Biochemist: The target is an ADF-H domain-containing protein from Percomorphaceae: MTSGVKVADEVKDIYNLMKVVKTDADEKERIRLVILKIDGDIQVEKLYRAKDLDGIDDFFKFVMSLLPENECRYYLYDCHFVNQESKKEELVFMTWCPDNAQIKARMTYSSSKSALSKVFVGIKHDMQLNDPAENNRECFAEKLEKGGKKVQSLEGVPLRG

The starting binder is a nanobody of 125 residues: EVQLVESGGGLVQAGGSLRLFCAASGFTFGYRIMAWLRQAPGKRREWVAYIRPFGSAKYADSVRDRFTISRDNAKNTVSLQMNSLKPEDTAIYFCAAIDVIYSRGRIREESFKHWGQGTQVTVSS

Co-folded model of the target and the binder:
Amino acid sequence: MTSGVKVADEVKDIYNLMKVVKTDADEKERIRLVILKIDGDIQVEKLYRAKDLDGIDDFFKFVMSLLPENECRYYLYDCHFVNQESKKEELVFMTWCPDNAQIKARMTYSSSKSALSKVFVGIKHDMQLNDPAENNRECFAEKLEKGGKKVQSLEGVPLRG
Amino acid sequence: EVQLVESGGGLVQAGGSLRLFCAASGFTFGYRIMAWLRQAPGKRREWVAYIRPFGSAKYADSVRDRFTISRDNAKNTVSLQMNSLKPEDTAIYFCAAIDVIYSRGRIREESFKHWGQGTQVTVSS
Repeated sequence: MTSGVKVADEVKDIYNLMKVVKTDADEKERIRLVILKIDGDIQVEKLYRAKDLDGIDDFFKFVMSLLPENECRYYLYDCHFVNQESKKEELVFMTWCPDNAQIKARMTYSSSKSALSKVFVGIKHDMQLNDPAENNRECFAEKLEKGGKKVQSLEGVPLRG
Repeated sequence: EVQLVESGGGLVQAGGSLRLFCAASGFTFGYRIMAWLRQAPGKRREWVAYIRPFGSAKYADSVRDRFTISRDNAKNTVSLQMNSLKPEDTAIYFCAAIDVIYSRGRIREESFKHWGQGTQVTVSS
């Protein structure tokens, strides 16, 4: 059952901007991560552009560090990885609902997910994340692979096999 | 360098129409909400209309159903078609831009970081 929660217009704009492949005149303005929360509507809580990431050595670890221990969130992650075929830049929709979050929050985020799925048409990856122990490079790579070509590096850092 | 250049203002009789244009350069036009604001003599600058990157528009109540904002992302232009003009529409009209990520809540004058020089619209009774 859907919750009736609506998606804010800025979320729709941001997804469409992230989805469209275009001339790279503004690489520094490229949106790499969007954190979404429910506060009435599904809204942007925080957004990171390429220029905001100067000084971050491991972007994947940074993204994982933004998953709060006791709160739910949604994420749009422009994930850069290399598999056996080529370098990939693919959008990942992540739903974070840890066991330590309040029951009402977990129910609300679960029931509101369909509103985002209707907006995120054509997204490459849809991941459910619940367990902090699985928030590592190897587990994330398995989700990207989906039984296909092996991921060799994630955000410029090789997997250890 | 960011530049916003307005044109199309002038003198018009009440009930008439004008079309304003704004040419933008020096930034990623497609990542911006574009807006028209106006300032009447002795009053604070107020927003008139804005248009989101993919065409969704909002209007101040005072101009709803009379004005139409539009954008051409290929040419980096935004326009304002003003119909059924009234003397109270007399003002300097400004083109402005804001990054889509700063659009949470109501869009207000202080949200806009880039401004044109303005174009005068005068509506005679």

Where do they meet?

Structural biologist: The site spans target helix residues, including Asp9, Glu10, Asp13, Leu17 and Glu29, a strand carrying Leu47 and Arg49, and nearby loops. All three binder CDRs reach it. Numbering is sequential along each chain, not by an antibody scheme. Every structure and binding outcome here is a computer prediction rather than a measurement.

Biochemist: Each round mutates the best design so far, which we call the reference. Is p.Phe54Tyr a stronger or weaker binder than the start?

Structural biologist: Weaker, by prediction. Phe54 in CDR2 rests against the target's Asp13, Asn16 and Leu17. Tyrosine's extra hydroxyl may suit that partly nonpolar surface poorly, but the variant cannot be placed reliably, so this is an inference.

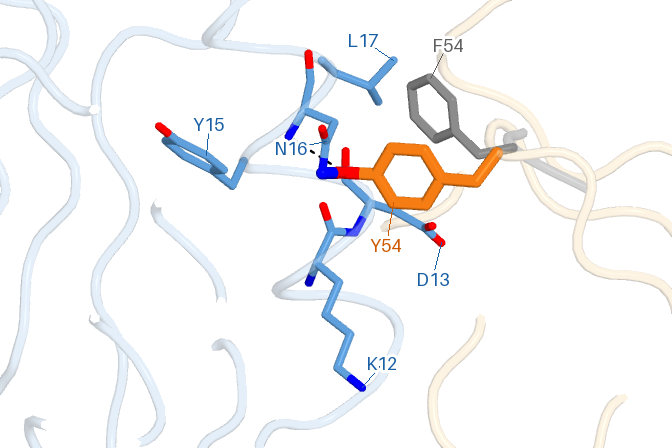
Binder p.Phe54Tyr, with the old side chain gray, the new one orange, and target residues including Asp13, Asn16 and Leu17 blue. These views use one predicted model apiece and draw its polar contacts as dashes; the text follows the consensus of the predictions, so the two can differ.

Biochemist: What is your best estimate for p.Arg52Tyr with p.Asp99Asn: do they strengthen, weaken or preserve binding?

Structural biologist: They weaken it, by this estimate. Arg52 in CDR2 forms a salt bridge with target Asp13, and Asp99 in CDR3 forms one with target Arg49. Both binder charges disappear, a plausible cause, but the new contacts are uncertain and neither mutation can be singled out.

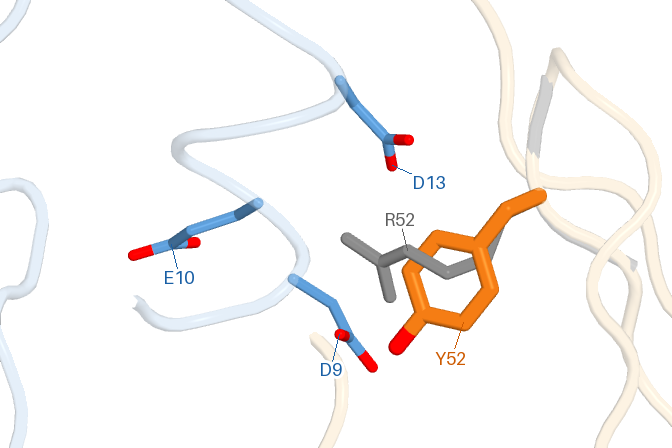
Binder p.Arg52Tyr, overlaid on the reference pose, with target Asp9, Glu10 and Asp13.

Biochemist: Does p.Thr28Lys with p.Arg52Thr make it bind better?

Structural biologist: No, it is predicted to bind worse. Thr28 in CDR1 hydrogen-bonds to target Glu29, while binder Arg52 lies against target Asp9 and Asp13. Threonine cannot replace that arginine's reach or charge, though with paired mutations and no dependable pose, the cause stays open.

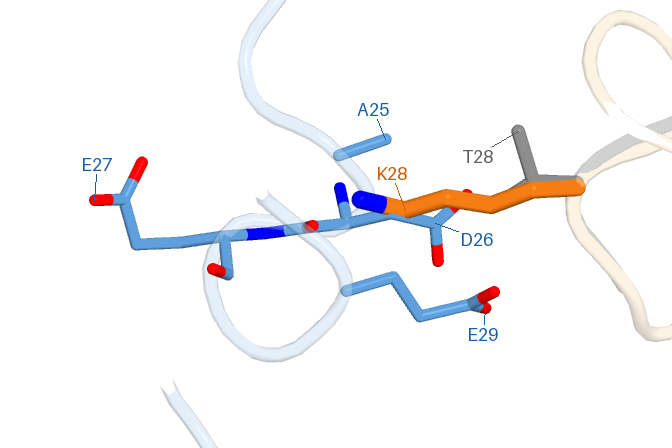
Binder p.Thr28Lys, overlaid on the reference pose, with target Asp26, Glu27 and Glu29.

Biochemist: Your verdict on p.Ile101Tyr with p.Arg104His: a help, a hindrance or neither?

Structural biologist: A predicted help, and both enter the reference. In CDR3, Ile101 touches target Leu47, whereas the larger tyrosine also reaches Arg49. Binder His104 keeps arginine's contact with target Glu10, adds a hydrogen bond to it and meets Gln43. Either mutation, or both, could supply the gain.

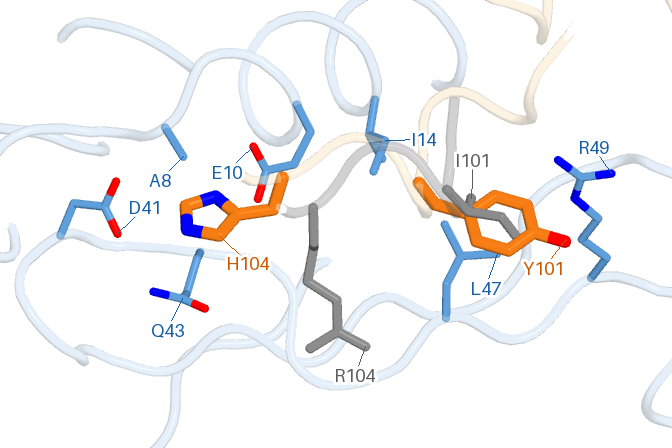
Binder p.Ile101Tyr and p.Arg104His with target Glu10, Gln43, Leu47 and Arg49.

Biochemist: Is the p.Gly30Ile variant stronger or weaker than that reference?

Structural biologist: Much stronger in the model, so it is carried forward. Gly30 in CDR1 only grazes target Leu17, while isoleucine settles against Leu17 and Val21, probably burying hydrophobic surface that glycine leaves open. Binder Phe54 also gains target Val20, and binder Arg32 no longer sits close to the like-charged target Arg49.

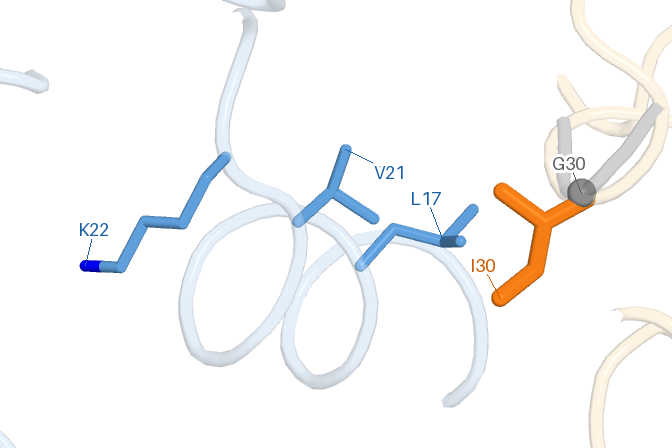
Binder p.Gly30Ile with target Leu17, Val21 and Lys22.

Biochemist: Would you estimate that p.Phe54Asn strengthens, weakens or preserves binding?

Structural biologist: Weakens it greatly, by this estimate. The reference's ring now covers target Asn16, Leu17 and Val20, and the variant has no trustworthy pose. With tyrosine also losing, I infer that this patch prefers a nonpolar partner.

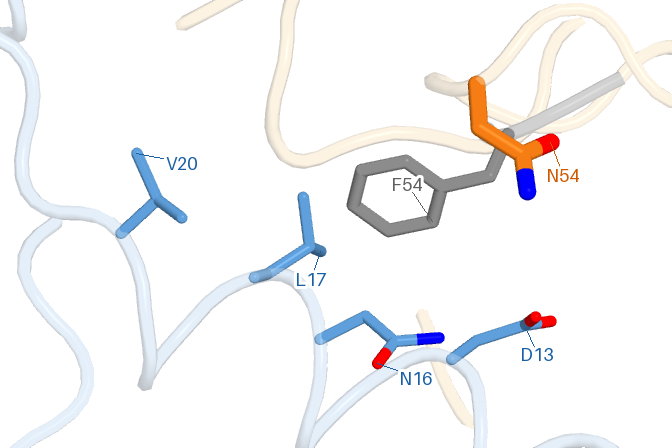
Binder p.Phe54Asn with target Asn16, Leu17 and Val20.

Biochemist: Quick question: does p.Asp99Glu improve binding?

Structural biologist: No, computed binding falls. Glutamate keeps the salt bridge to target Arg49 and even avoids aspartate's closeness to the negative target Glu29, so the contacts do not explain the loss.

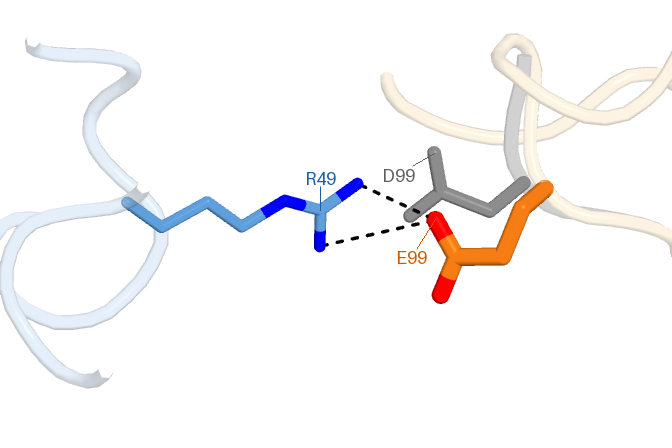
Binder p.Asp99Glu with target Arg49.

Biochemist: Is p.Asp99Asn on its own a help, a hindrance or neither?

Structural biologist: A large hindrance, as modelled. Asparagine is about aspartate's size but neutral, and the bridge to target Arg49 gives way to no lasting contact, which points to the charge mattering. Binder Pro53 also loses target Asp13, and binder His104 loses its packing against target Gln43.

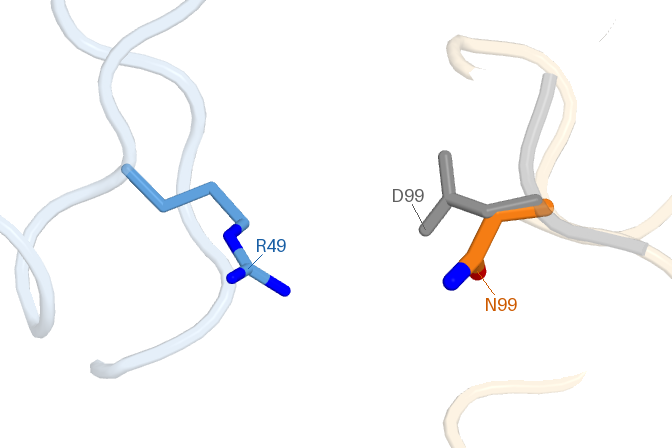
Binder p.Asp99Asn with target Arg49.

Biochemist: Does p.Tyr31Arg give a stronger or weaker binder?

Structural biologist: A far weaker one, by prediction. Tyr31 in CDR1 nestles among the target's Leu17, Val21, Glu29, Ile31 and Arg49. Arginine keeps only Glu29 of these and adds a salt bridge to target Asp24. Binder Arg32 loses its bridge to Glu29, and CDR3 loses packing against target Val44 and Gln43. A new charge pair apparently cannot replace a well-surrounded ring.

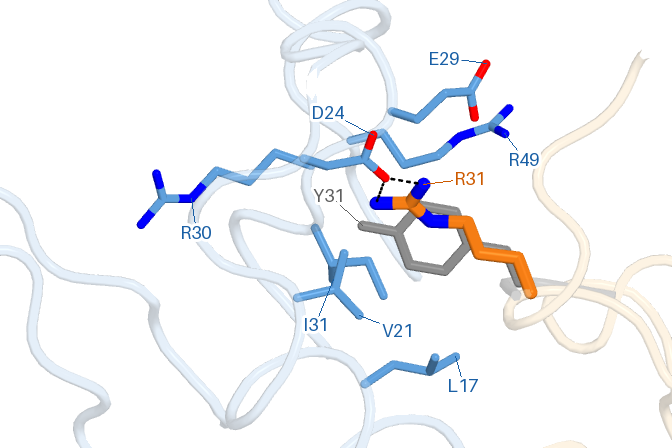
Binder p.Tyr31Arg with target Leu17, Val21, Asp24, Glu29, Ile31 and Arg49.

Biochemist: What is your estimate for p.Arg32His: is binding strengthened, weakened or preserved?

Structural biologist: Strengthened, by this estimate, and it becomes the reference. Arg32 in CDR1 bridges to target Glu29, while histidine makes no persistent target contact. The benefit may be indirect: binder Tyr101 gains a hydrogen bond to the backbone of target Leu47, and binder Asp99 is no longer near the like charge of Glu29.

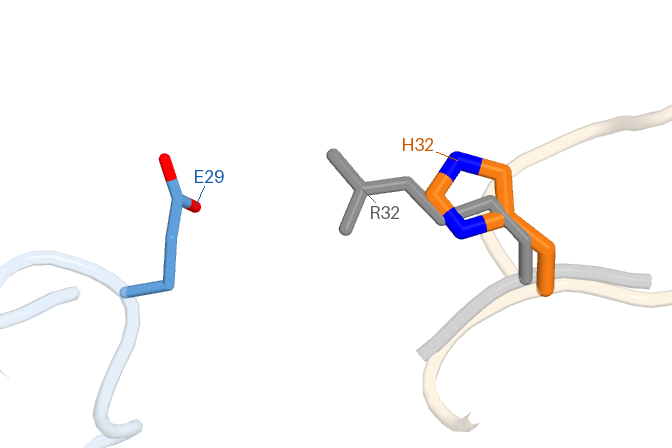
Binder p.Arg32His with target Glu29.

Biochemist: Does p.Tyr101Asp make it bind better?

Structural biologist: No, it is expected to bind far worse. Tyrosine lies along target Val44, Lys46 and Leu47, but aspartate touches only Leu47, without the backbone hydrogen bond. Binder Val100 also loses target Ile14, although binder His104 gains a backbone hydrogen bond with target Glu10. A short, charged side chain probably covers this strand poorly.

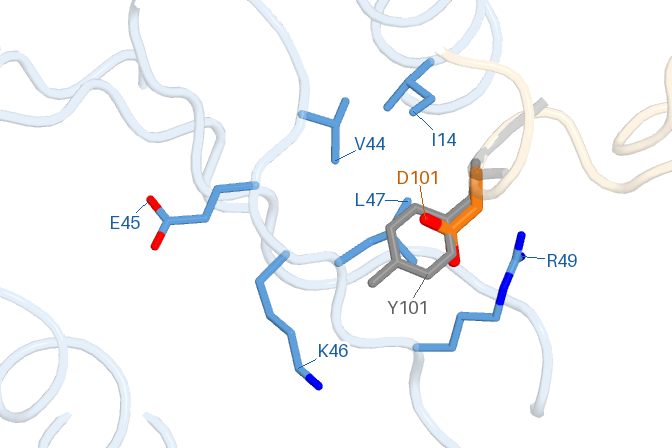
Binder p.Tyr101Asp with target Ile14, Val44, Lys46 and Leu47.

Biochemist: And your verdict on p.Thr28Lys alone: help, hindrance or neither?

Structural biologist: Neither, really, in the prediction, so the reference keeps threonine. Here Thr28 only brushes target Asp26 and Glu29, while lysine lies against Asp26 and forms a salt bridge. That may merely repay the cost of ordering and desolvating lysine. It also hints that p.Arg52Thr drives the earlier pair's loss, though the background differs.

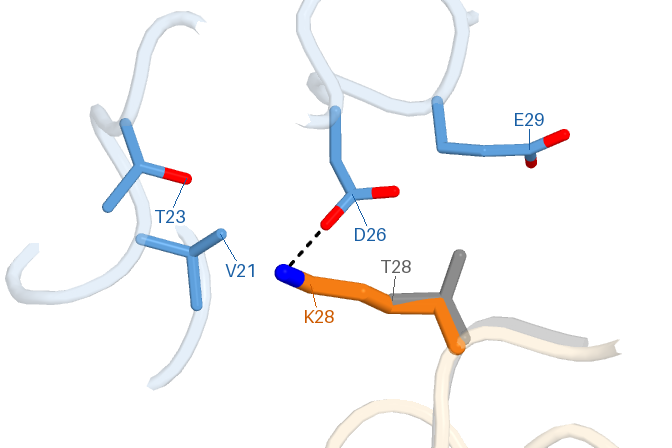
Binder p.Thr28Lys with target Asp26 and Glu29.

Biochemist: Is p.Asp99Gln stronger or weaker than the reference?

Structural biologist: Much weaker, as computed. Neutral glutamine gives up the salt bridge and only skims target Glu29 and Arg49. Binder Tyr101 picks up packing and a hydrogen bond with Arg49, but binder Ile30, Tyr31 and Val100 lose target Val21, Arg49 and Ile14, respectively. Again, the negative charge seems important.

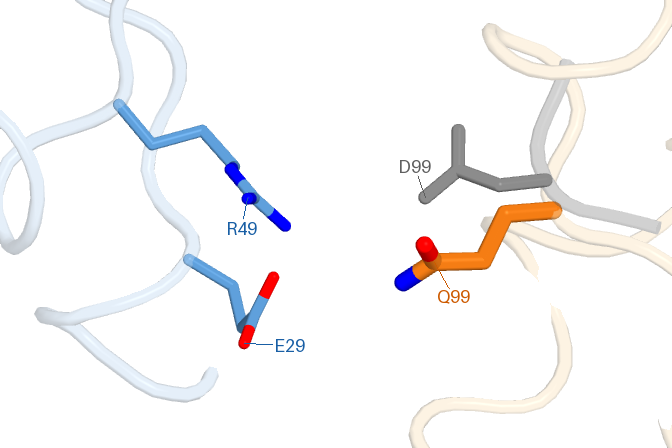
Binder p.Asp99Gln with target Glu29 and Arg49.

Biochemist: Would p.Arg52Lys with p.Ser103Arg strengthen, weaken or preserve binding?

Structural biologist: Weaken it sharply, by this estimate. Binder Arg52 now bridges target Asp9 and Asp13, whereas lysine reaches only Asp13. In CDR3, Ser103 hardly meets target Glu10, while Arg103 and neighbouring Tyr102 make backbone hydrogen bonds with it. Binder Pro53 and Val100 gain target Leu17, but binder Ile30 loses it, and binder Tyr31 loses target Arg49 and its hydrogen bond to the Glu29 backbone. Arginine's broad charged group may span the aspartates better, but either mutation could be responsible.

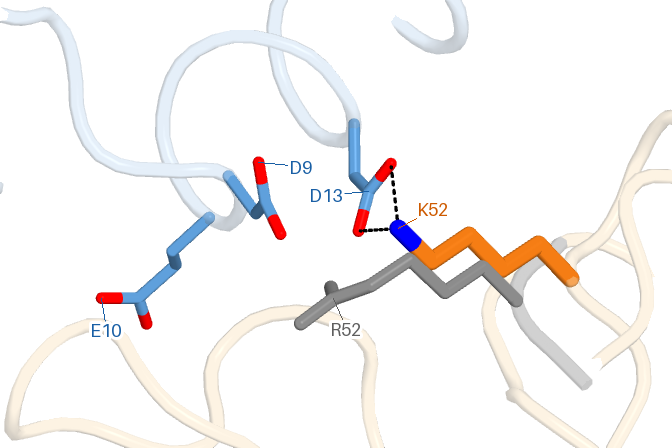
Binder p.Arg52Lys with target Asp9, Glu10 and Asp13.

Biochemist: Does p.Tyr101Arg improve binding?

Structural biologist: No, predicted binding stays about the same, and tyrosine remains. Arginine gives up target Val44 and Lys46 and sits near the positive Arg49, yet keeps both the packing and the backbone hydrogen bond with Leu47. Set beside aspartate, this suggests that reach and that bond matter more than aromaticity.

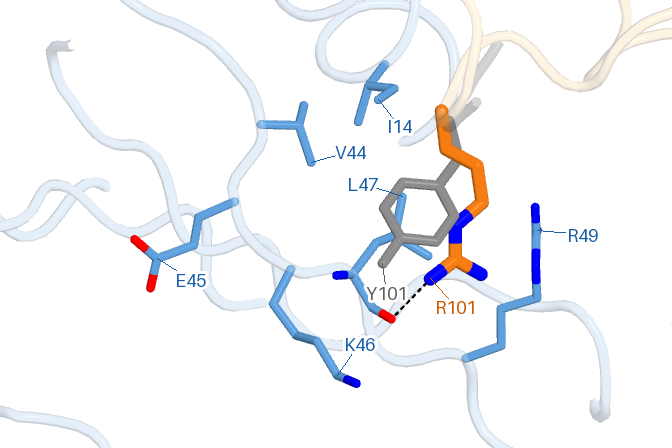
Binder p.Tyr101Arg with target Val44, Lys46, Leu47 and Arg49.

Biochemist: Would you call p.Ile30Thr a help, a hindrance or neither?

Structural biologist: A major hindrance, in the model. Isoleucine covers target Leu17 and Val21, but the smaller, more polar threonine scarcely reaches Leu17. Binder Tyr101 also loses its hydrogen bond to target Leu47. As with glycine, there seems to be too little hydrophobic bulk.

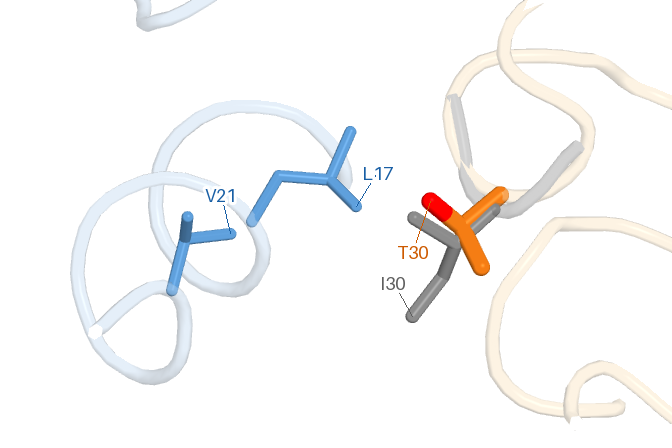
Binder p.Ile30Thr with target Leu17 and Val21.

Biochemist: Which design comes out best overall?

Structural biologist: The one carrying p.Gly30Ile, p.Arg32His, p.Ile101Tyr and p.Arg104His. It is predicted to bind far better than the start, with a confidently modelled interface: EVQLVESGGGLVQAGGSLRLFCAASGFTFIYHIMAWLRQAPGKRREWVAYIRPFGSAKYADSVRDRFTISRDNAKNTVSLQMNSLKPEDTAIYFCAAIDVYYSHGRIREESFKHWGQGTQVTVSS

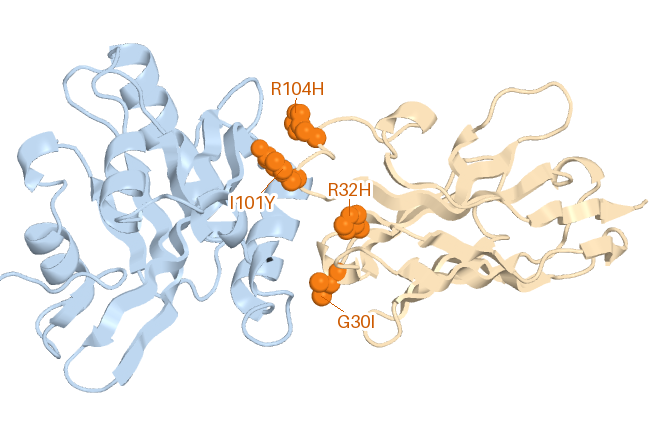
The whole final complex, with the target pale blue, the binder pale orange and the side chains that differ from the start as orange spheres.

Biochemist: So what does this target want from a binder?

Structural biologist: The predictions favor hydrophobic and aromatic cover over target Leu17, Val20 and Val21, supplied by binder Ile30, Tyr31 and Phe54. Around that patch they favor matched charges: binder Asp99 against target Arg49, and probably binder Arg52 against target Asp9 and Asp13, although it is never changed alone.

Along the target strand, they favor a long side chain at binder position 101, tyrosine or arginine, that hydrogen-bonds to the Leu47 backbone. Binder His104 bonds to target Glu10 and Gln43, though its separate worth is unknown, and histidine is preferred to arginine at binder position 32.

They disfavor small or polar residues at binder position 30, arginine at 31, added polarity at 54, lengthening or especially neutralizing Asp99, and aspartate at 101. An extra salt bridge is no guarantee of better predicted binding, particularly when it costs hydrophobic packing.